Target, a BON domain protein from Planctomycetia: MLLEASPAATAVAKNEAARAAIDETLVARIERIVRCRTGGRIRDLRVDVSEKRVVISGQTTTYYAKQLVTHAALDEIRDRALTNAIEVQ

Starting antibody Fv, with each chain numbered sequentially: VH: EVQLVESGGGLVQPGGSLRLSCATSGYNVNRHNLHWMRQAPGKGLEWVAGINWRNGKTSHNQRFMDRFTISVDKSTSTAYMQMNSLRAEDTAVYYCARNSGRSSSGGLGPLDVWGQGTLVTVSS VL: DIQMTQSPSSLSASVGDRVTITCRASQDIEGVLNWYQQKPGKAPKLLIYYADSLESGVPSRFSGSGSGTDYTLTISSLQPEDFATYYCQQKYGSPSTFGQGTKVEIK

Folding the sequences together gives this model.
């Protein structure tokens, strides 16, 4: 008789789902703080999270606004690298 | 199972029009922007356009000068690309693909699921 | 537009070989670089995203590295099923652009 799921396999799936939910919450927090701190100056703000990094992209007109994104995002990130992919146009 | 299936390709004369469809299933389209790419025979990949299902916002490769427009129908989970003023150089396989679902904003991640493609041939 | 230049355009290698494909961007793309595999008659398949993250289900013999303008896809031990064309894609700027492709042939 083949077993469809072991206790270990079920535990791994549960942990992956919990991590995904934490990641979605982190994305929302970063989006909110970046919009707040930059006064909405980032067009097309997008945030993605992978296991190793947080990636932020969008467009703005000044390097100062891009730097604000870094500072705001770092307040929310503890265990991942930050990739600031904001374009200054 | 996540699936994207393109249809609507075929033979068309220069100057003609064609509408491509991308039927999606197995996922929440509001979490994943949808993109169209094309690949001319023996050539590489080219991004054509993308759309956010939630708000209808589109982005387009300016190379096509608004000849191609994209839209979605949420009730059928189907995306469309209207192709007008077709030229011989538009002959290609057209793919739809979705962004990864890791972002609530959509549009940033890689193209993690692709359809099989539909061939458009523009010839007299 | 950000131009992506792949090299080599094609290569031929034996099973078990280490294969390296490079992709150079015309400007800094901040690591927002994906790699895809395409077999004849099939759609592209995602391998690597954000320069160095392995997509789920992709064999660990595939890896990516690089930063700034220079990026690399490595196949540590080439297998017969790795016969394909490989494309890089930047999603840093708009329009998103792909490299011209690298065809890998197996002896």
């Amino acid at each position: 008789m083949l077993l469809e799921a072991s206790p270990a396999a079920t535990a791994v799936a549960k942990n992956e789902a919990a991590r995904a939910a934490i990641d979605e919450t982190l994305v929302a927090r970063i989006e909110r703080i970046v919009r707040c701190r930059t006064g909405g100056r980032i067009r097309d703000l997008r945030v993605d999270v992978s296991e190793k990094r947080v990636v932020i992209s969008g467009q703005t007109t000044t390097y100062y606004a891009k730097q604000l994104v870094t500072h705001a995002a770092l307040d929310e990130i503890r265990d991942r690298a930050l990739t600031n992919a904001i374009e200054v146009q | 199972e996540v699936q994207l299936v393109e249809s609507g390709g075929g033979l068309v004369q220069p100057g003609g029009s064609l509408r491509l469809s991308c039927a999606t299933s197995g996922y929440n389209v509001n979490r994943h922007n949808l993109h169209w790419m094309r690949q001319a025979p023996g050539k590489g990949l080219e991004w054509v356009a993308g759309i956010n299902w939630r708000n209808g916002k589109t982005s387009h490769n300016q190379r096509f000068m608004d000849r191609f427009t994209i839209s979605v129908d949420k009730s059928t989970s189907t995306a469309y690309m209207q192709m007008n003023s077709l030229r011989a150089e538009d002959t290609a396989v057209y793919y739809c693909a979705r962004n990864s679902g890791r972002s609530s904003s959509g549009g940033l991640g890689p193209l993690d699921v692709w359809g099989q493609g539909t061939l458009v041939t523009v010839s007299s | 537009d950000i131009q992506m230049t792949q090299s080599p355009s094609s290569l031929s290698a034996s099973v078990g070989d280490r294969v390296t494909i490079t992709c150079r961007a015309s400007q800094d793309i901040e690591g927002v670089l994906n790699w895809y595999q395409q077999k004849p008659g099939k759609a592209p398949k995602l391998l690597i995203y954000y320069a160095d993250s392995l997509e789920s289900g992709v064999p660990s013999r595939f890896s990516g590295s690089g930063s700034g303008t220079d990026y690399t896809l490595t196949i540590s031990s080439l297998q017969p099923e790795d016969f394909a064309t490989y494309y890089c894609q930047q999603k840093y700027g708009s329009p998103s652009t792909f490299g011209q492709g690298t065809k890998v042939e197996i002896k």

All structures and effects on binding described here were computed, and none was measured.

## Candidate 1

Heavy G109A+L111F was made in CDR-H3 of the starting design, the initial template. G109 had grazed target D48, and L111 had no consistent target contact. Predicted affinity fell sharply, and the template was kept. The complex could not be modelled reliably, so contacts offered no explanation, and neither substitution could be singled out.

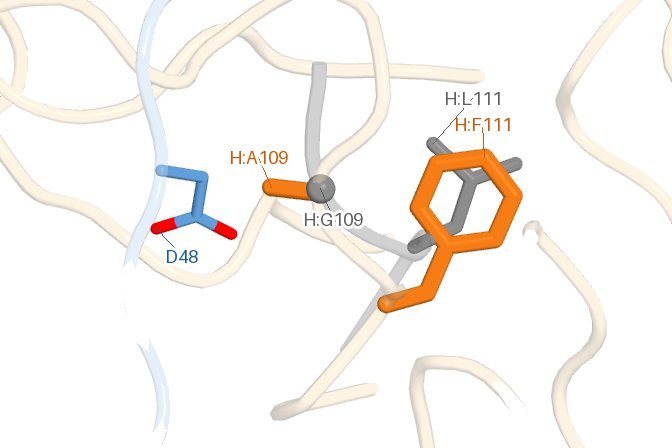
Heavy G109A+L111F near target D48, with old side chains in gray, new ones in orange and target residues in blue. Here and below, any dashes link polar atoms that lie close in one sampled model; the text counts only contacts that most of the models share.

## Candidate 2

Heavy L108A shortened a CDR-H3 leucine that lay against target strand residues R46, V47, D48, V55 and S57. The candidate was expected to be a weaker binder and was set aside. Alanine only brushed target D48 and S57, while heavy S103 lost its packing against target D48 and heavy S104 its hydrogen bond to target E31. In this template, the leucine probably helped seat the surrounding loop.

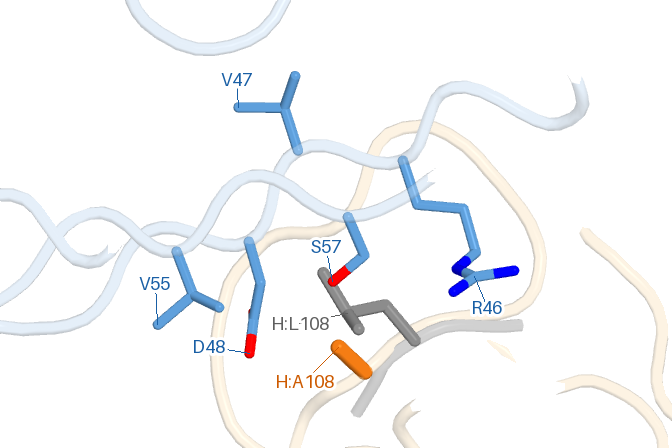
Heavy L108A with target R46, V47, D48, V55 and S57.

## Candidate 3

Heavy K57Q+L108W replaced a CDR-H2 lysine that formed a salt bridge with target D44 and enlarged the leucine lying on the target strands. The pair was predicted to destabilize the complex greatly and was dropped. Glutamine scarcely reached target D44, tryptophan packed only against target R46, and packing by heavy S103 and light E30 was lost. The missing charge, a poorly fitting indole ring or both may have been responsible.

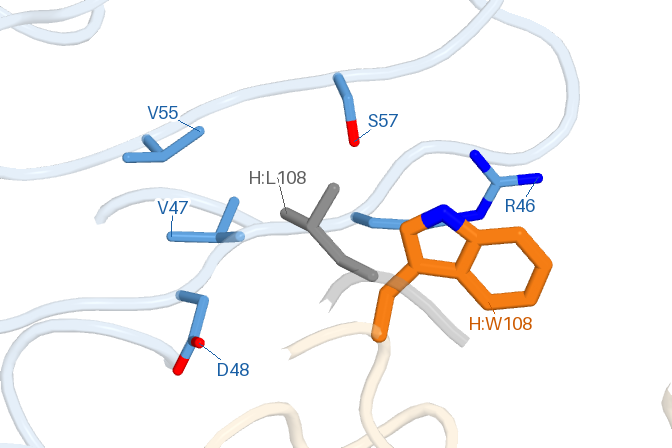
Heavy L108W beside target R46, V47, D48, V55 and S57.

## Candidate 4

Heavy S104P + light Y92W altered a CDR-H3 serine hydrogen-bonded to target helix residue E31 and a CDR-L3 tyrosine resting on target loop residues A85 and E87. Predicted affinity decreased steeply, leaving the template unchanged. No dependable binding geometry emerged. Proline lacks the serine hydroxyl and tryptophan needs more room than tyrosine, but their effects could not be separated.

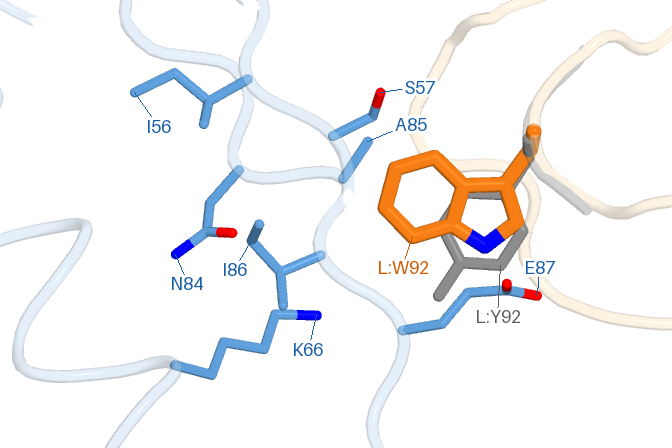
Light Y92W, overlaid on the template's pose, with nearby target residues including K66, A85, I86 and E87.

## Candidate 5

Heavy G101S+R102G changed adjacent CDR-H3 residues. G101 had no regular target partner, and R102 lightly touched target V27, D48 and V49. This candidate was expected to be a much weaker binder and was discarded. Its placement on the target was uncertain. The sparse original contacts did not explain the loss, although moving a glycine may have changed the loop's preferred shape.

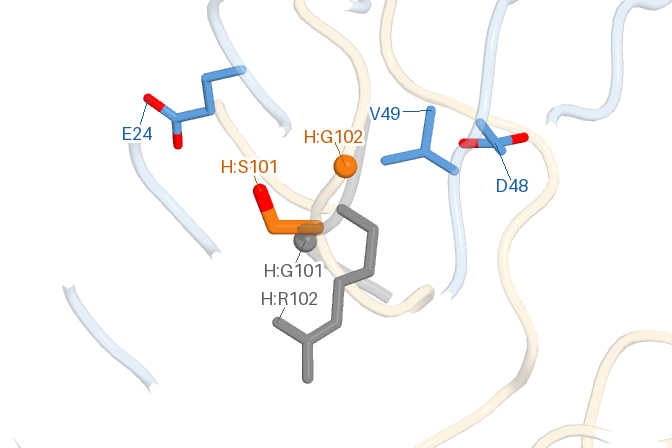
Heavy G101S+R102G with target E24, D48 and V49.

## Candidate 6

Heavy N99P + light S53E replaced a CDR-H3 asparagine with no consistent target contact and a CDR-L2 serine that just reached target S50. Predicted affinity rose, and the candidate became the template.

The glutamate hydrogen-bonded to target S50 and the backbone of target K52, packed against that lysine, and formed a salt bridge with target R53. Nearby, light D52 gained a salt bridge with target K52, and light Y50 added contacts with target S50 and R53. An acidic side chain plausibly suited this basic patch. Heavy P99 made no persistent contact but may have contributed by stiffening its loop.

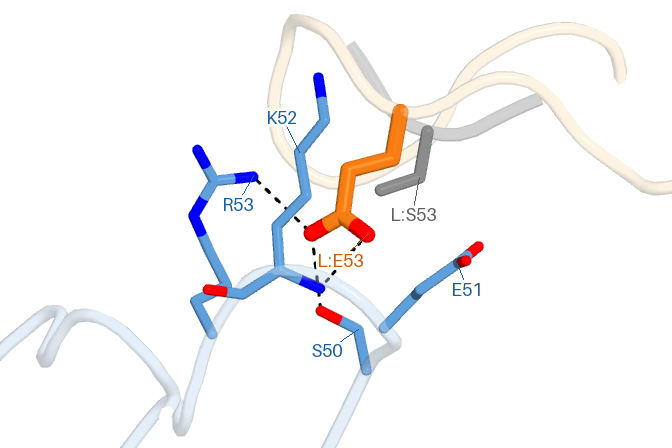
Light S53E with target S50, E51, K52 and R53.

## Candidate 7

Light Y50I replaced a CDR-L2 tyrosine that hydrogen-bonded to target D48, lay against target D48, S50, R53 and V55, and bonded through its backbone to target R53. A large fall in predicted affinity followed, and tyrosine was retained. The candidate could not be placed on the target with confidence. Isoleucine has neither a flat ring nor a hydroxyl, and probably could not supply the same mix of packing and hydrogen bonding.

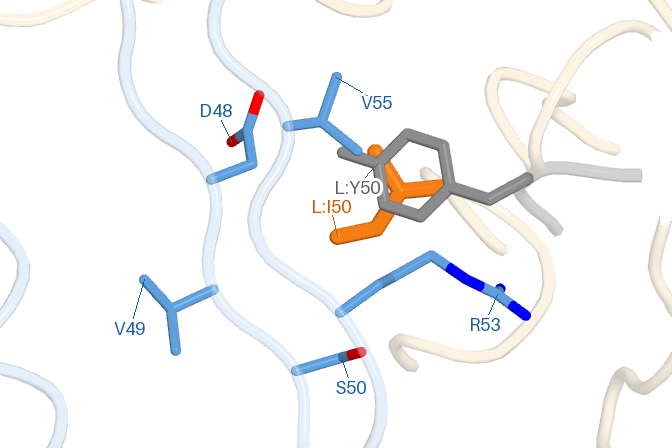
Light Y50I among target D48, V49, S50, R53 and V55.

## Candidate 8

Light E30S removed a charge from CDR-L1. The glutamate had formed a salt bridge with target K66 in the starting design, but in the current template it only skimmed target K66, T83 and N84. The substitution was predicted to stabilize the complex and was carried forward. Serine packed against target A85. A small neutral residue probably fitted this loop better than a carboxylate without a firm partner.

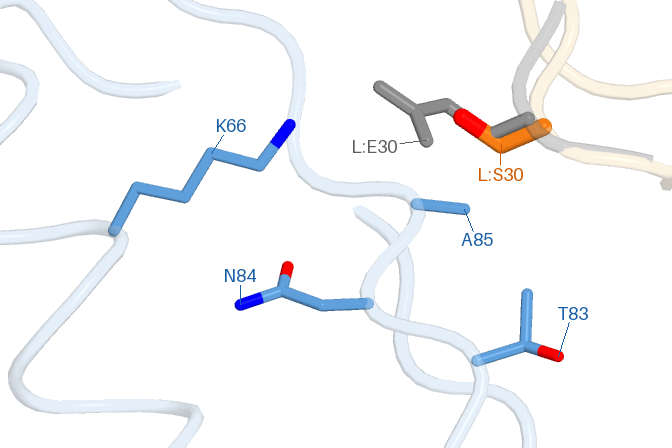
Light E30S with target K66, T83, N84 and A85.

## Candidate 9

Heavy R102K exchanged an arginine that now formed a salt bridge with target D23 and lay against target E24 and V27. Predicted affinity was essentially unchanged, and arginine stayed. Lysine preserved the salt bridge and the packing against target E24, while light Y92 gained a hydrogen bond to the backbone of target I86. Either long, positive side chain appeared to suit this acidic surface.

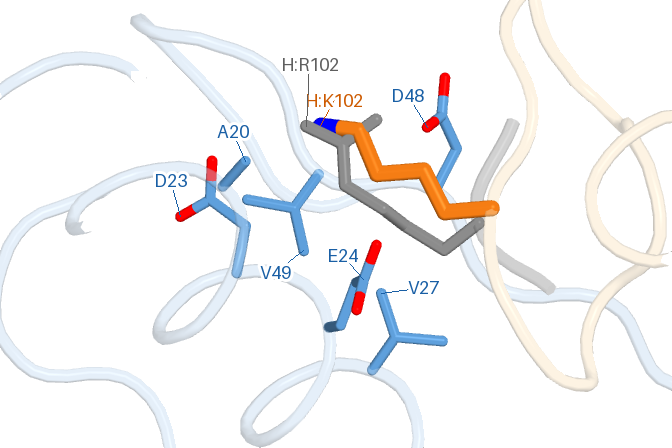
Heavy R102K near target A20, D23, E24 and V27.

## Candidate 10

Heavy V29F+N33D changed CDR-H1 residues that had no lasting contact with the target. The candidate was expected to bind about as well as the template and was not adopted. Phenylalanine remained out of contact, and aspartate formed a salt bridge with target R46. Light Y92 again bonded to the backbone of target I86, but heavy R54 approached target R35, and repulsion between these arginines may have offset the gains.

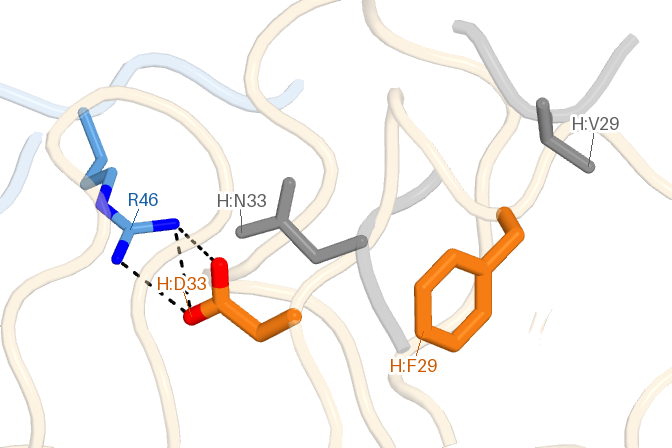
Heavy V29F+N33D with target R46.

## Candidate 11

Heavy S103G removed a CDR-H3 side chain that had no regular target contact in this template. Predicted affinity held roughly level, so serine was kept. Glycine grazed target V27, and heavy R102 lost its salt bridge with target D23. Neither that bridge nor the serine side chain seemed essential.

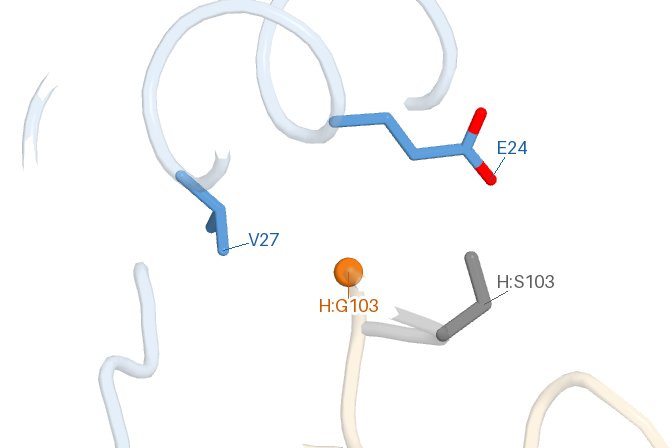
Heavy S103G near target E24 and V27.

## Candidate 12

Light E55Q neutralized a CDR-L2 glutamate with no stable target partner. It was predicted to leave the stability of the complex about the same and was not retained. Glutamine likewise made no consistent contact, and heavy S105 ceased packing against target R46. The charge at light position 55 probably mattered little because it lay outside the interface.

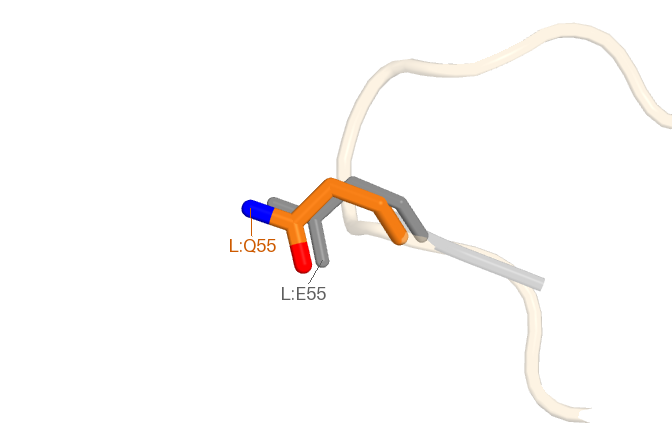
Light E55Q, with no target residue near enough to be shown.

## Candidate 13

Light G93P placed proline at a CDR-L3 position that had brushed target E87. There was no appreciable change in predicted affinity, and the template stood. Proline packed against target E87, while light Y92 gained packing against target S57 and G58 and a hydrogen bond to the latter's backbone. The added contacts brought no evident benefit, perhaps because proline also strained the loop.

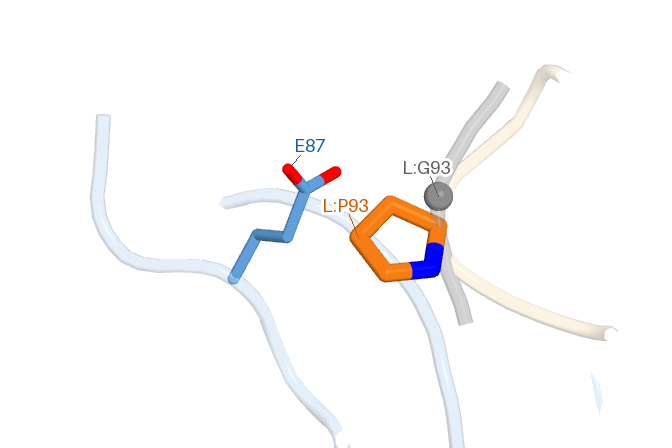
Light G93P beside target E87.

## Candidate 14

Heavy S105R + light Y50V replaced a CDR-H3 serine that hydrogen-bonded to target E31 and lay against target R46, along with the tyrosine covering target D48, S50, R53 and V55. Predicted affinity decreased greatly, and both substitutions were discarded. No reliable model of the complex was obtained. By analogy with light Y50I, losing the tyrosine might have sufficed, so the arginine's effect remained unknown.

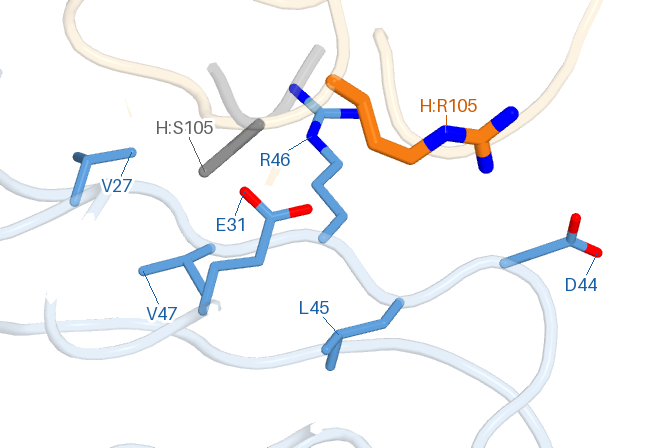
Heavy S105R with surrounding target residues, including E31, D44 and R46.

## Candidate 15

Heavy R102K+G109A revisited the arginine contacting target D23, E24 and V27 and the glycine grazing target D48. The combination was predicted to destabilize the complex severely and was rejected. Lysine packed against target D23 without a salt bridge, alanine still only grazed target D48, and heavy S105 lost its packing against target R46.

Because heavy R102K alone had been neutral on the same template, the result implicated G109A, at least in this pairing. The loop may need glycine's backbone freedom here, which would also fit candidate 1.

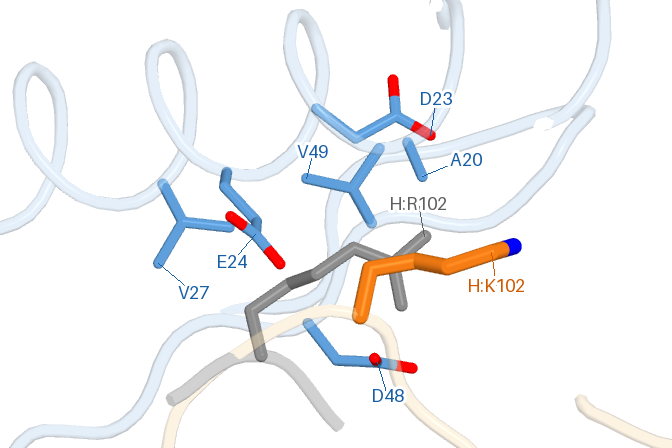
Heavy R102K with target A20, D23, E24, V27, D48 and V49.

## Candidate 16

Heavy L108A+L111F combined substitutions from candidates 2 and 1. L108 lay against target R46, V47, D48, V55 and S57, whereas L111 had no consistent target contact. The candidate was expected to be a stronger binder and became the template.

Alanine packed only against target R46, and phenylalanine stayed off the interface. Heavy R102 moved its salt bridge from target D23 to E24 and gained packing against target A20. Heavy K57 lost its bridge with target D44, and heavy S105 its packing against target R46. These contacts did not readily explain the gain. Since L108A alone had lowered predicted affinity in the starting design, the phenylalanine or the substitutions adopted in between may have let CDR-H3 settle without the leucine.

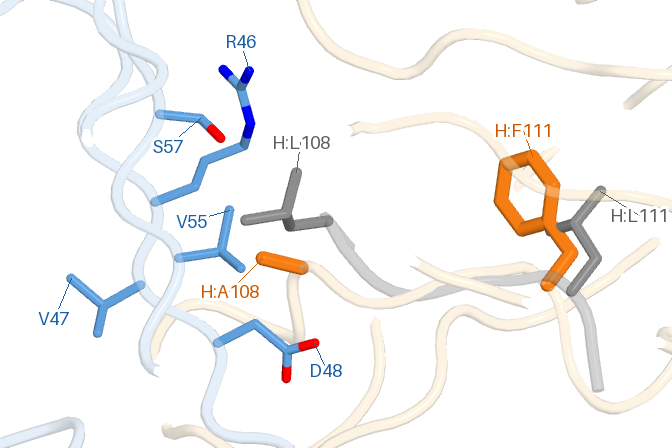
Heavy L108A+L111F with target R46, V47, D48, V55 and S57.

## Candidate 17

Light K91Q+Y92M changed a CDR-L3 lysine in marginal contact with target R46 and S57 and the tyrosine resting on target A85 and E87. Predicted affinity hardly moved, and the template was kept. Both new residues reproduced their predecessors' contacts, suggesting that packing against this target loop did not require an aromatic ring.

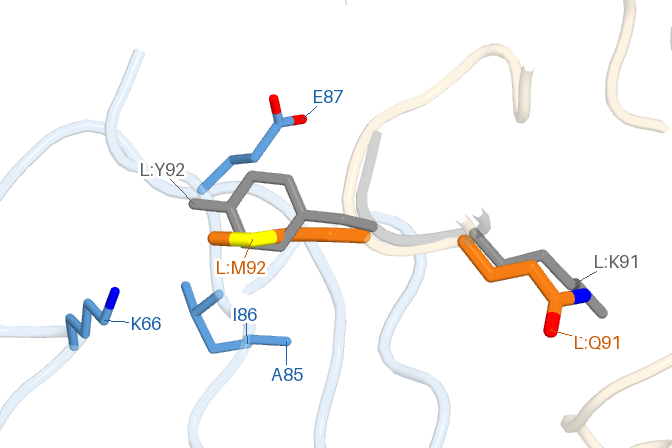
Light K91Q+Y92M with target K66, A85, I86 and E87.

## Candidate 18

Heavy R102Q + light E53S neutralized the arginine that contacted target A20 and paired with target E24, and reverted the glutamate that engaged target S50, K52 and R53. Predicted affinity fell markedly, and neither substitution was kept. Glutamine only skimmed target A20 and E24, serine scarcely reached target K52 and R53, and light Y50 lost its packing against target S50. Loss of charge pairing was the likely cause, although each site's share was unresolved.

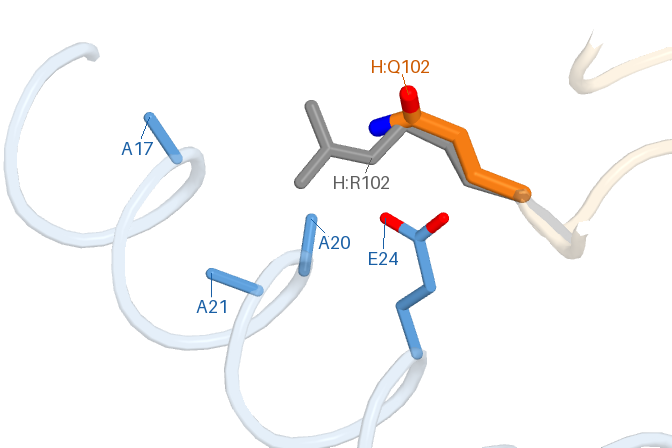
Heavy R102Q with target A17, A20, A21 and E24.

## Resulting design and target preferences

Candidate 16 was the best design overall. It carried heavy N99P+L108A+L111F and light E30S+S53E, and was expected to be a much stronger binder than the starting Fv.

Its sequence: VH: EVQLVESGGGLVQPGGSLRLSCATSGYNVNRHNLHWMRQAPGKGLEWVAGINWRNGKTSHNQRFMDRFTISVDKSTSTAYMQMNSLRAEDTAVYYCARPSGRSSSGGAGPFDVWGQGTLVTVSS VL: DIQMTQSPSSLSASVGDRVTITCRASQDISGVLNWYQQKPGKAPKLLIYYADELESGVPSRFSGSGSGTDYTLTISSLQPEDFATYYCQQKYGSPSTFGQGTKVEIK

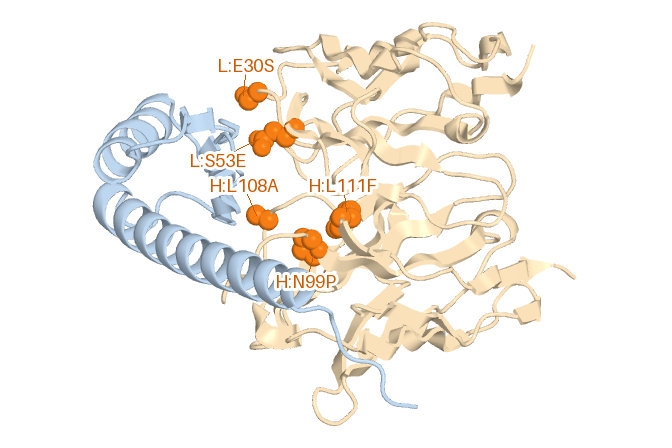
The whole final complex, with the target in pale blue, the binder in pale orange and side chains that differ from the start as orange spheres.

The predictions favored a binder that met target D48, S50, R53 and V55 with tyrosine at light 50, accompanied by acidic residues at light 52 and 53 facing target K52 and R53. The target's helical surface called for the opposite charge: heavy R31 and R102 paired with target E24, and lysine was tolerated at heavy 102 as a single substitution. Heavy S105 supplied a hydrogen bond to target E31. At the target loop containing A85 and E87, the predictions favored a small neutral residue at light 30 and accepted tyrosine or methionine at light 92.

Preferences within CDR-H3 depended on context. Alanine at heavy 108 was favored only in the later template alongside heavy F111, and glycine appeared to be the safer choice at heavy 109. The predictions argued against branched aliphatic residues at light 50 and against removing the charges at heavy 102 and light 53 together. Tryptophan at heavy 108 or light 92, proline at heavy 104 and shifting the glycine from heavy 101 to 102 also warranted caution, although each was seen only in a paired substitution.